# Substitutions in a minibinder against the protease Prp

The target is the ribosomal processing cysteine protease Prp from Tissierellia.

Target sequence: MTDIYIFKKKDLYYGFEMDGHADFSKENDILCASLSILSMNTPNSIEKICSIDSKDLNLEVRDGYLKMMIDIEKFDETKIRDIQTIIKTFEVGIISLKEVYNKYIEIYYKEV

Starting binder sequence: SSFLKQYLKAFKKAKKAVKKEFKELEKDGDDDELSKEYEDFLKAADKFEKLLEKVLKNGDNEEETEDLLERGRTVATKLQRLVIMFAKKKKG

All structures and binding effects described here are computed, not measured.

## Trial 1

Binder F11, in helix 1, rests on target I37. How does F11->Y compare with the parent (the best design so far, here the starting binder)?

Prediction: Computed binding is essentially unchanged, and the parent stays. The tyrosine keeps I37 and hydrogen-bonds to target N41, but binder Y7, A14 and V83 each lose some packing, which may offset the new bond.

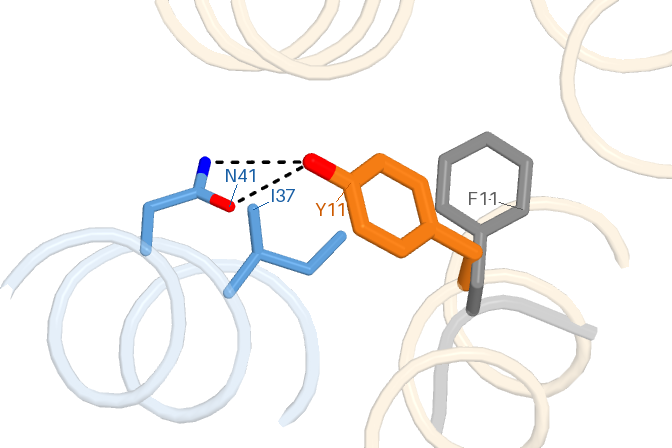
F11->Y beside target I37 and N41, with the old side chain gray, the new one orange and target residues blue. Dashes in these pictures mark polar contacts in a single prediction; some don't hold up in repeat predictions, and the text doesn't count them.

## Trial 2

Binder R73, in helix 3, only grazes target N41 and I49. What does R73->F do?

Prediction: It is expected to help, and this design becomes the parent. The phenylalanine itself merely brushes N41, but binder L69 now meets target S45, A76 meets N41, and the V83 backbone hydrogen-bonds to target Y101. Removing a long, charged side chain may let helix 3 settle more closely.

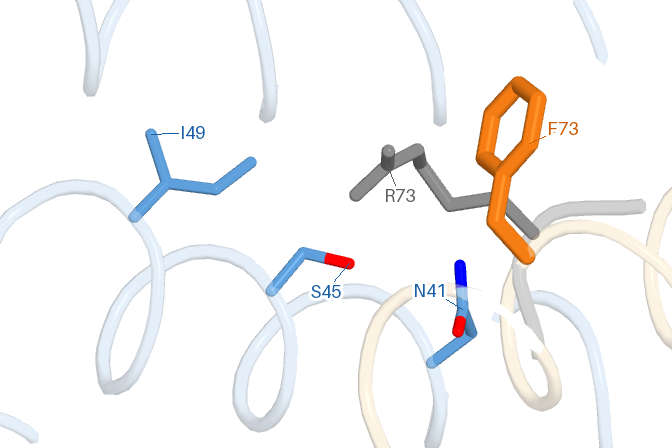
R73->F with target N41, S45 and I49.

## Trial 3

In binder helix 1, F11 touches target I37 and A14 touches A33. In helix 3, L79 lies on target S34 and I37, and A87 on V100 and Y101. What follows from combining F11->R, A14->S, L79->A and A87->F?

Prediction: Computed binding goes down sharply, and the set is discarded. No reliable bound arrangement emerges, so new contacts cannot be read. Stripping nonpolar cover from I37 is a plausible cause, as is crowding at position 87, but no substitution is isolated.

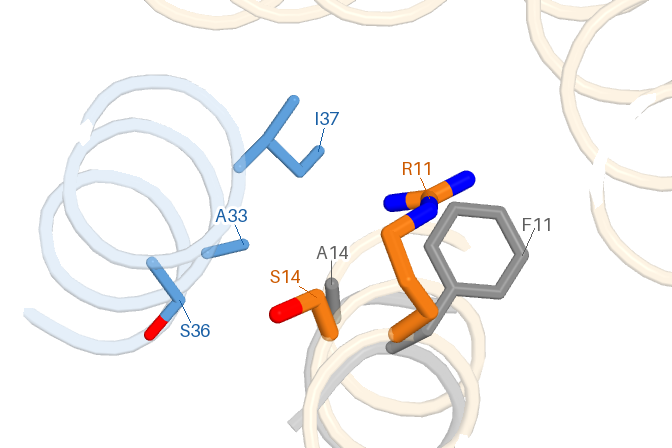
A14->S and F11->R with target A33, S36 and I37.

## Trial 4

Binder F73 makes only glancing contact with target N41. Does F73->N change anything?

Prediction: The predicted effect is neutral, so F73 stays. The asparagine hydrogen-bonds to target N41 and S45, and binder Y7 gains packing on N41. Since a small amide serves as well as an aromatic ring, the gain in trial 2 probably owes more to losing arginine than to adding phenylalanine.

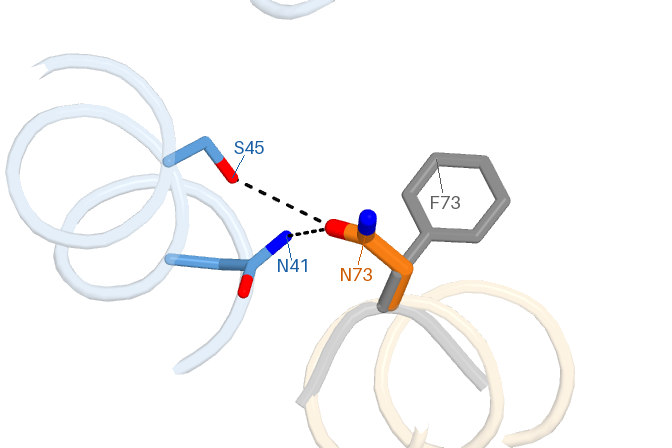
F73->N with target N41 and S45.

## Trial 5

Near the start of helix 1, binder F3 fills a largely nonpolar patch formed by target M40, P43, L59 and V61. How does F3->W fare?

Prediction: The predicted effect is negative, and the parent is retained. Tryptophan keeps P43 and L59 and reaches target N44, but gives up M40 and V61. Its larger ring system seems to fit the patch poorly, exchanging hydrophobic partners for a polar one.

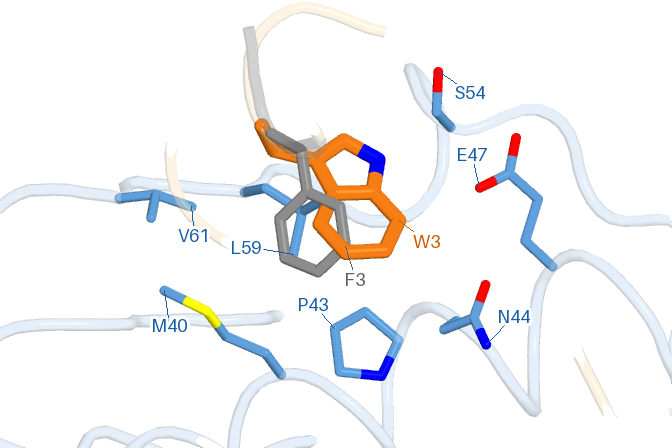
F3->W with target M40, P43, N44, L59 and V61.

## Trial 6

One helical turn along, binder Y7 lies against target I37 and M40. What is the effect of Y7->W?

Prediction: This is expected to hurt badly and is not kept. Tryptophan touches target M40, N41 and N44 but leaves I37. Binder K13 also loses its salt bridge with target D63, and the V83 backbone its hydrogen bond to Y101. Such distant losses suggest that the bulkier ring shifts the whole binder.

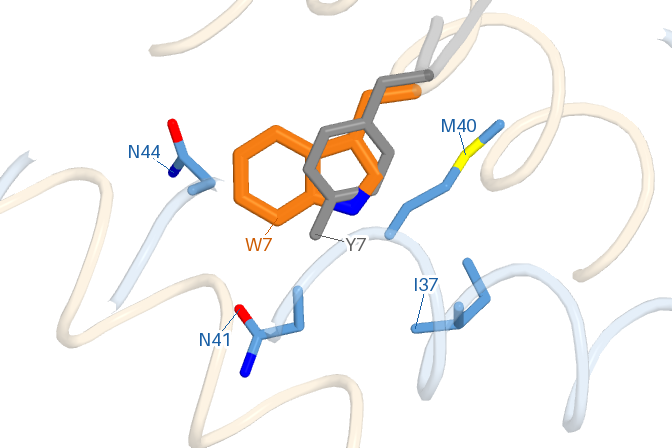
Y7->W with target I37, M40, N41 and N44.

## Trial 7

Binder A76, in helix 3, sits against target N41. What happens with A76->S?

Prediction: Computed binding holds steady, and alanine remains. Serine packs against N41 too, with no new hydrogen bond. Both side chains are small, and a hydroxyl is probably easy to accommodate beside this polar neighbor.

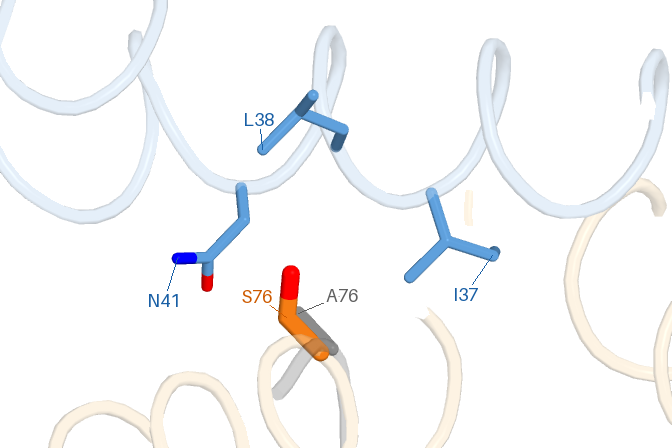
A76->S with target I37, L38 and N41.

## Trial 8

Binder Y7 contacts target I37 and M40, F11 contacts I37, and A17 contacts D29 and I30. In helix 3, binder L69 rests on target S45, K48 and I49. How do Y7->L, F11->Y, A17->G and L69->I perform together?

Prediction: The predicted effect is strongly negative, with no dependable model of the complex, and the parent stands. F11->Y was neutral alone in the starting binder, which points toward the others. Losing the Y7 ring could matter, and glycine or β-branched isoleucine could destabilize a helix, but these possibilities cannot be separated.

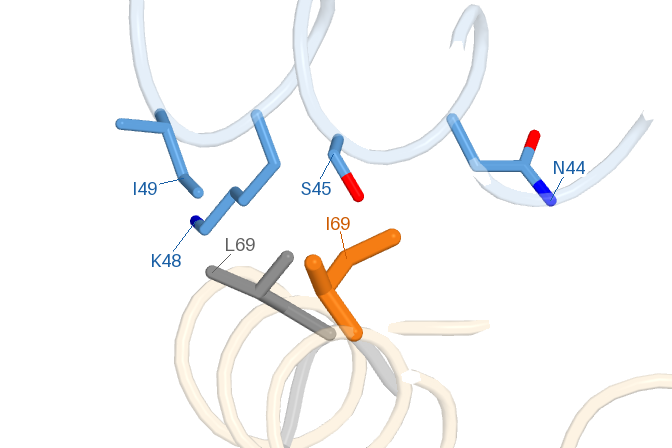
L69->I with target N44, S45, K48 and I49.

## Trial 9

Binder Q6, in helix 1, touches target V61, while loop residue D60 has no lasting contact. In helix 3, L68 skims target N44 and K48, and Q80 packs against G93 and L97 and hydrogen-bonds to the G93 backbone. What comes of Q6->V, D60->Y, L68->D and Q80->W?

Prediction: The set is expected to make little difference and is not adopted. Binder V6 adds target M40, and Y60 reaches K48. D68 forms a salt bridge with K48 and a hydrogen bond to N44, while W80 keeps the glutamine's contacts and adds target L38 and S96. However, binder Y7 leaves I37 and A14 leaves A33. Those losses, or the cost of drawing polar groups out of water, may cancel the gains.

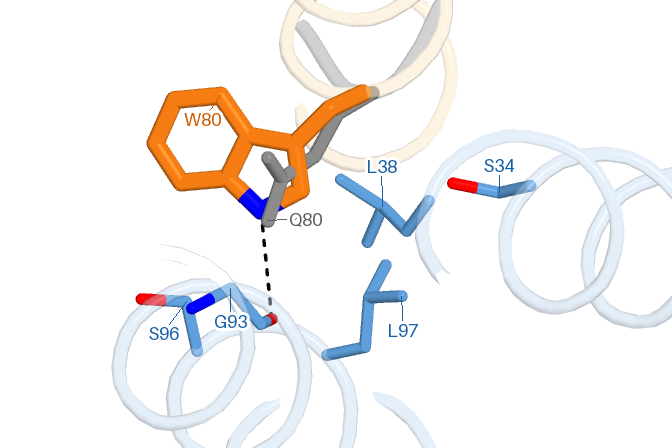
Q80->W with target L38, G93, S96 and L97.

## Trial 10

Binder F11 touches target I37, and Q80 meets L97 and G93, bonding to the latter's backbone. Also in helix 3, binder G72 lies at the fringe of target N41, and I84 rests on V100. What is the result of F11->M, G72->T, Q80->W and I84->F?

Prediction: Computed binding goes down, so the parent stays. Binder M11 keeps I37, T72 packs on N41 and hydrogen-bonds to N44, and both W80 and F84 cover target S96 and L97. Yet the G93 hydrogen bond disappears, and binder A14, L69 and L79 lose target A33, S45 and S34, respectively. The added bulk may prop helix 3 away, though no single substitution can be blamed.

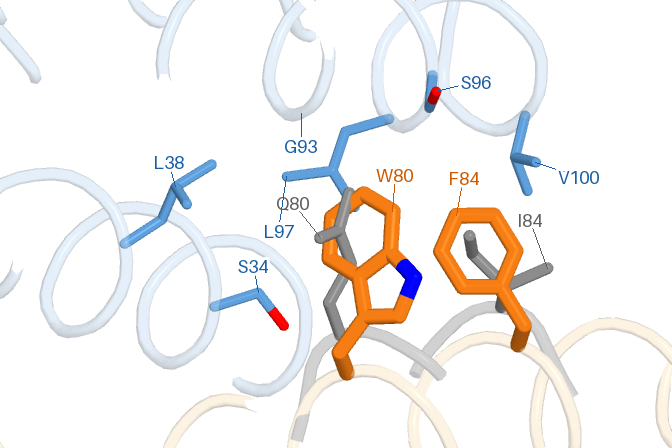
Q80->W and I84->F with target G93, S96, L97 and V100.

## Trial 11

Farther along helix 1, binder A17 touches target D29 and I30. Does A17->L alter the picture?

Prediction: Computed binding goes up, making this the new parent. Leucine packs against D29 alone. Binder Y7 gains packing on target N41 and F73 on S45, while the K13 salt bridge to target D63 and the A14 contact with A33 vanish. The local contacts do not explain the gain; the longer side chain may seat the helices a little differently.

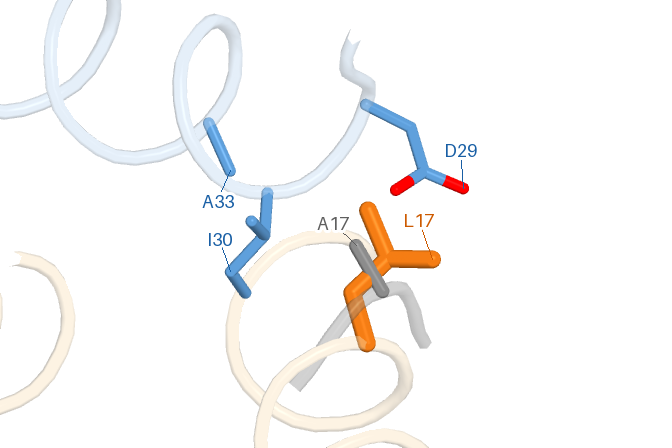
A17->L with target D29, I30 and A33.

## Trial 12

Binder Y7 now spans target I37, M40, N41 and N44, with a hydrogen bond to N41. Where does Y7->M lead?

Prediction: Computed binding goes down steeply, and tyrosine is retained. Methionine reaches only M40 and N44. In helix 3, binder A76 loses N41, and Q80 loses both target L38 and its bond to the G93 backbone. With tryptophan also faring poorly, the site appears to need tyrosine's particular size and shape, which may help position both helices.

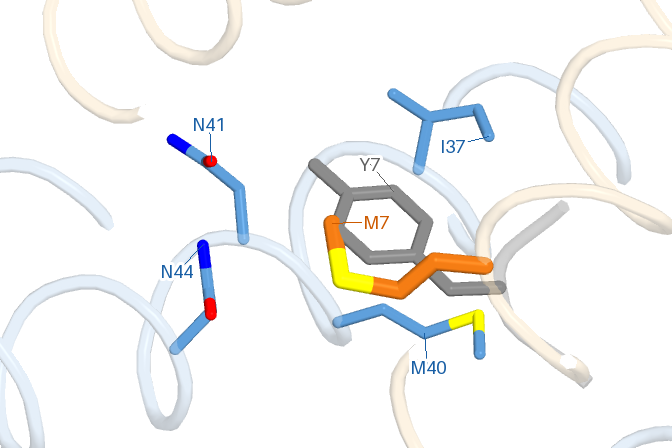
Y7->M with target I37, M40, N41 and N44.

## Trial 13

Binder V18, in helix 1, leans on target I30. What does V18->A bring?

Prediction: It is expected neither to help nor to hurt, and valine stays. Alanine scarcely reaches I30, and binder Y7 loses its hydrogen bond to target N41. Neither interaction seems essential, so Y7's value probably extends beyond its hydroxyl.

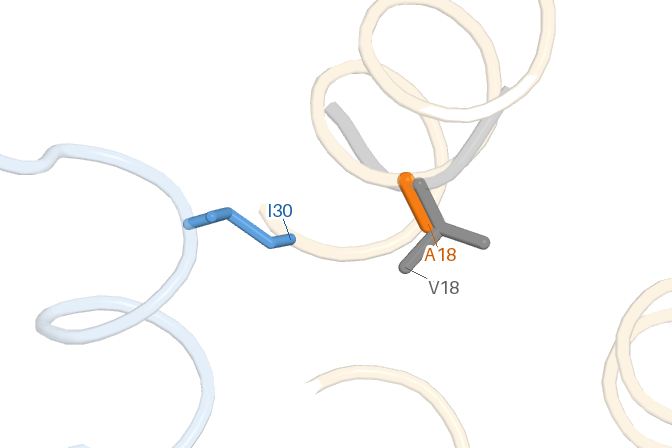
V18->A with target I30.

## Trial 14

Binder V18 touches target I30, A76 touches N41, and L79 covers S34 and I37. Binder Q80 contacts target L38, G93 and L97 and bonds to the G93 backbone. How do V18->L, A76->V, L79->E and Q80->A fare as a group?

Prediction: They are expected to hurt severely and are dropped. The complex cannot be modelled with confidence. A charge against nonpolar I37, crowding at N41 or the loss of glutamine's reach could each contribute. Trial 3 also removed L79, which is suggestive without isolating it.

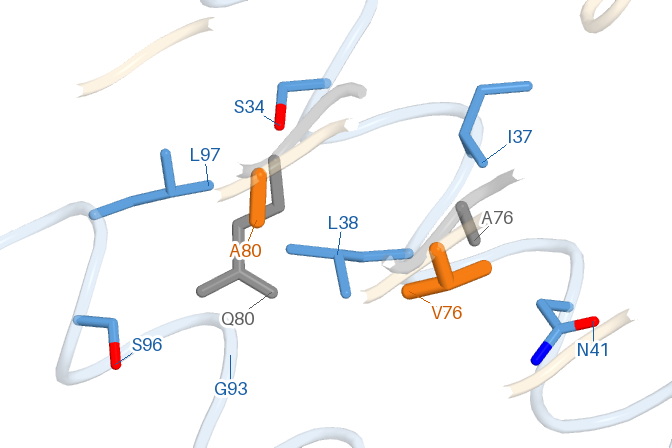
Q80->A and A76->V with target L38, N41, G93 and L97.

## Trial 15

Binder L79 lies over target S34 and I37 in the parent. What about L79->I on its own?

Prediction: Computed binding stays about level, and leucine is kept. Isoleucine holds the same partners. Binder A14 gains target A33 and I37, while Y7 slips off I37. A hydrophobic side chain of this size apparently suffices, however it branches.

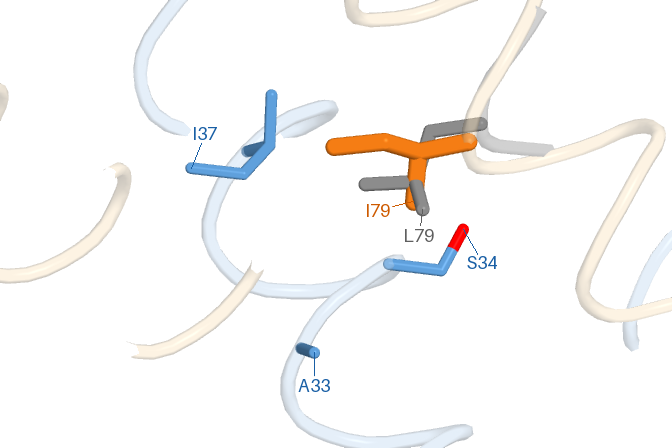
L79->I with target A33, S34 and I37.

## Trial 16

Binder F3 contacts target M40, P43, N44 and V61, and F11 contacts I37. In helix 3, binder F73 rests on target S45 and I49, and A87 on V100 and Y101. What do F3->L, F11->V, F73->N and A87->G do together?

Prediction: The predicted effect is positive, and all four pass into the new parent. Binder L3 keeps M40, P43 and N44, whereas V11 only skims I37. N73 hydrogen-bonds to target N41 and S45, and the G87 backbone to Y101. Binder L68 gains target K48, while I84 leaves V100. Smaller side chains may allow a closer fit, but credit belongs to the set; F73->N alone was neutral in an earlier parent.

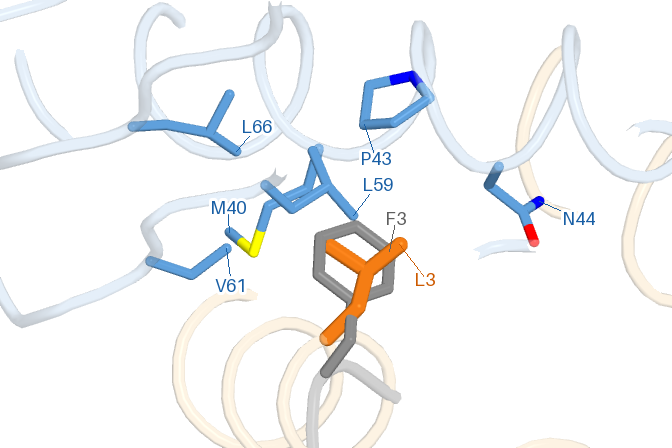
F3->L with target M40, P43, N44 and V61.

## Trial 17

Binder A10, in helix 1, has only faint contact with target I37 and M40. What is the consequence of A10->K?

Prediction: The substitution is expected to hurt and is set aside. Lysine reaches target S36, but binder Y7 loses N44 and L68 loses K48. A long, charged side chain probably fits poorly beside this nonpolar surface and nudges the binder out of place.

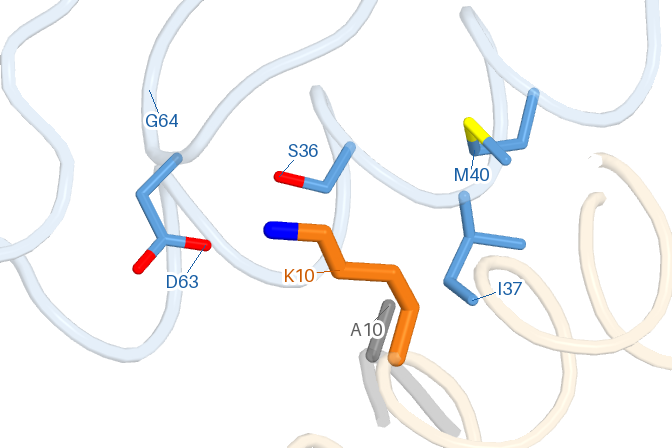
A10->K with target S36, I37 and M40.

## The best design and what the target wants

The best design comes from trial 16 and is predicted to bind far better than the start. It carries F3->L, F11->V, A17->L, R73->N and A87->G.

Final binder sequence: SSLLKQYLKAVKKAKKLVKKEFKELEKDGDDDELSKEYEDFLKAADKFEKLLEKVLKNGDNEEETEDLLERGNTVATKLQRLVIMFGKKKKG

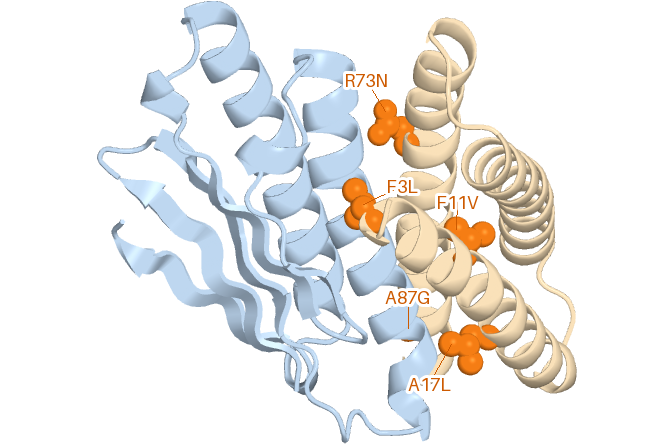
The final complex, with the target pale blue, the binder pale orange and side chains that differ from the start as orange spheres.

On binder helix 1, the predictions favor tyrosine at position 7, spread across target I37, M40, N41 and N44; tryptophan and methionine are both very costly. They favor leucine or phenylalanine over tryptophan at position 3, against target M40 and P43, and leucine over alanine at 17, beside D29 and I30. Position 10 does better with alanine than lysine, while 11 and 18 tolerate smaller residues.

On helix 3, they favor asparagine or phenylalanine over arginine at 73, near target N41 and S45. Alanine or serine suits 76, and leucine or isoleucine suits 79, over target S34 and I37. Binder L69 against target S45, K48 and I49, Q80 against L38, G93 and L97, and V83 and G87 at Y101 also carry the modelled interface, though none is tested alone.

Overall, the predictions favor nonpolar cover for target I37 and M40 and side chains that let both helices lie close. They argue against replacing binder Y7, placing charge beside I37, or adding bulk merely to make more contacts.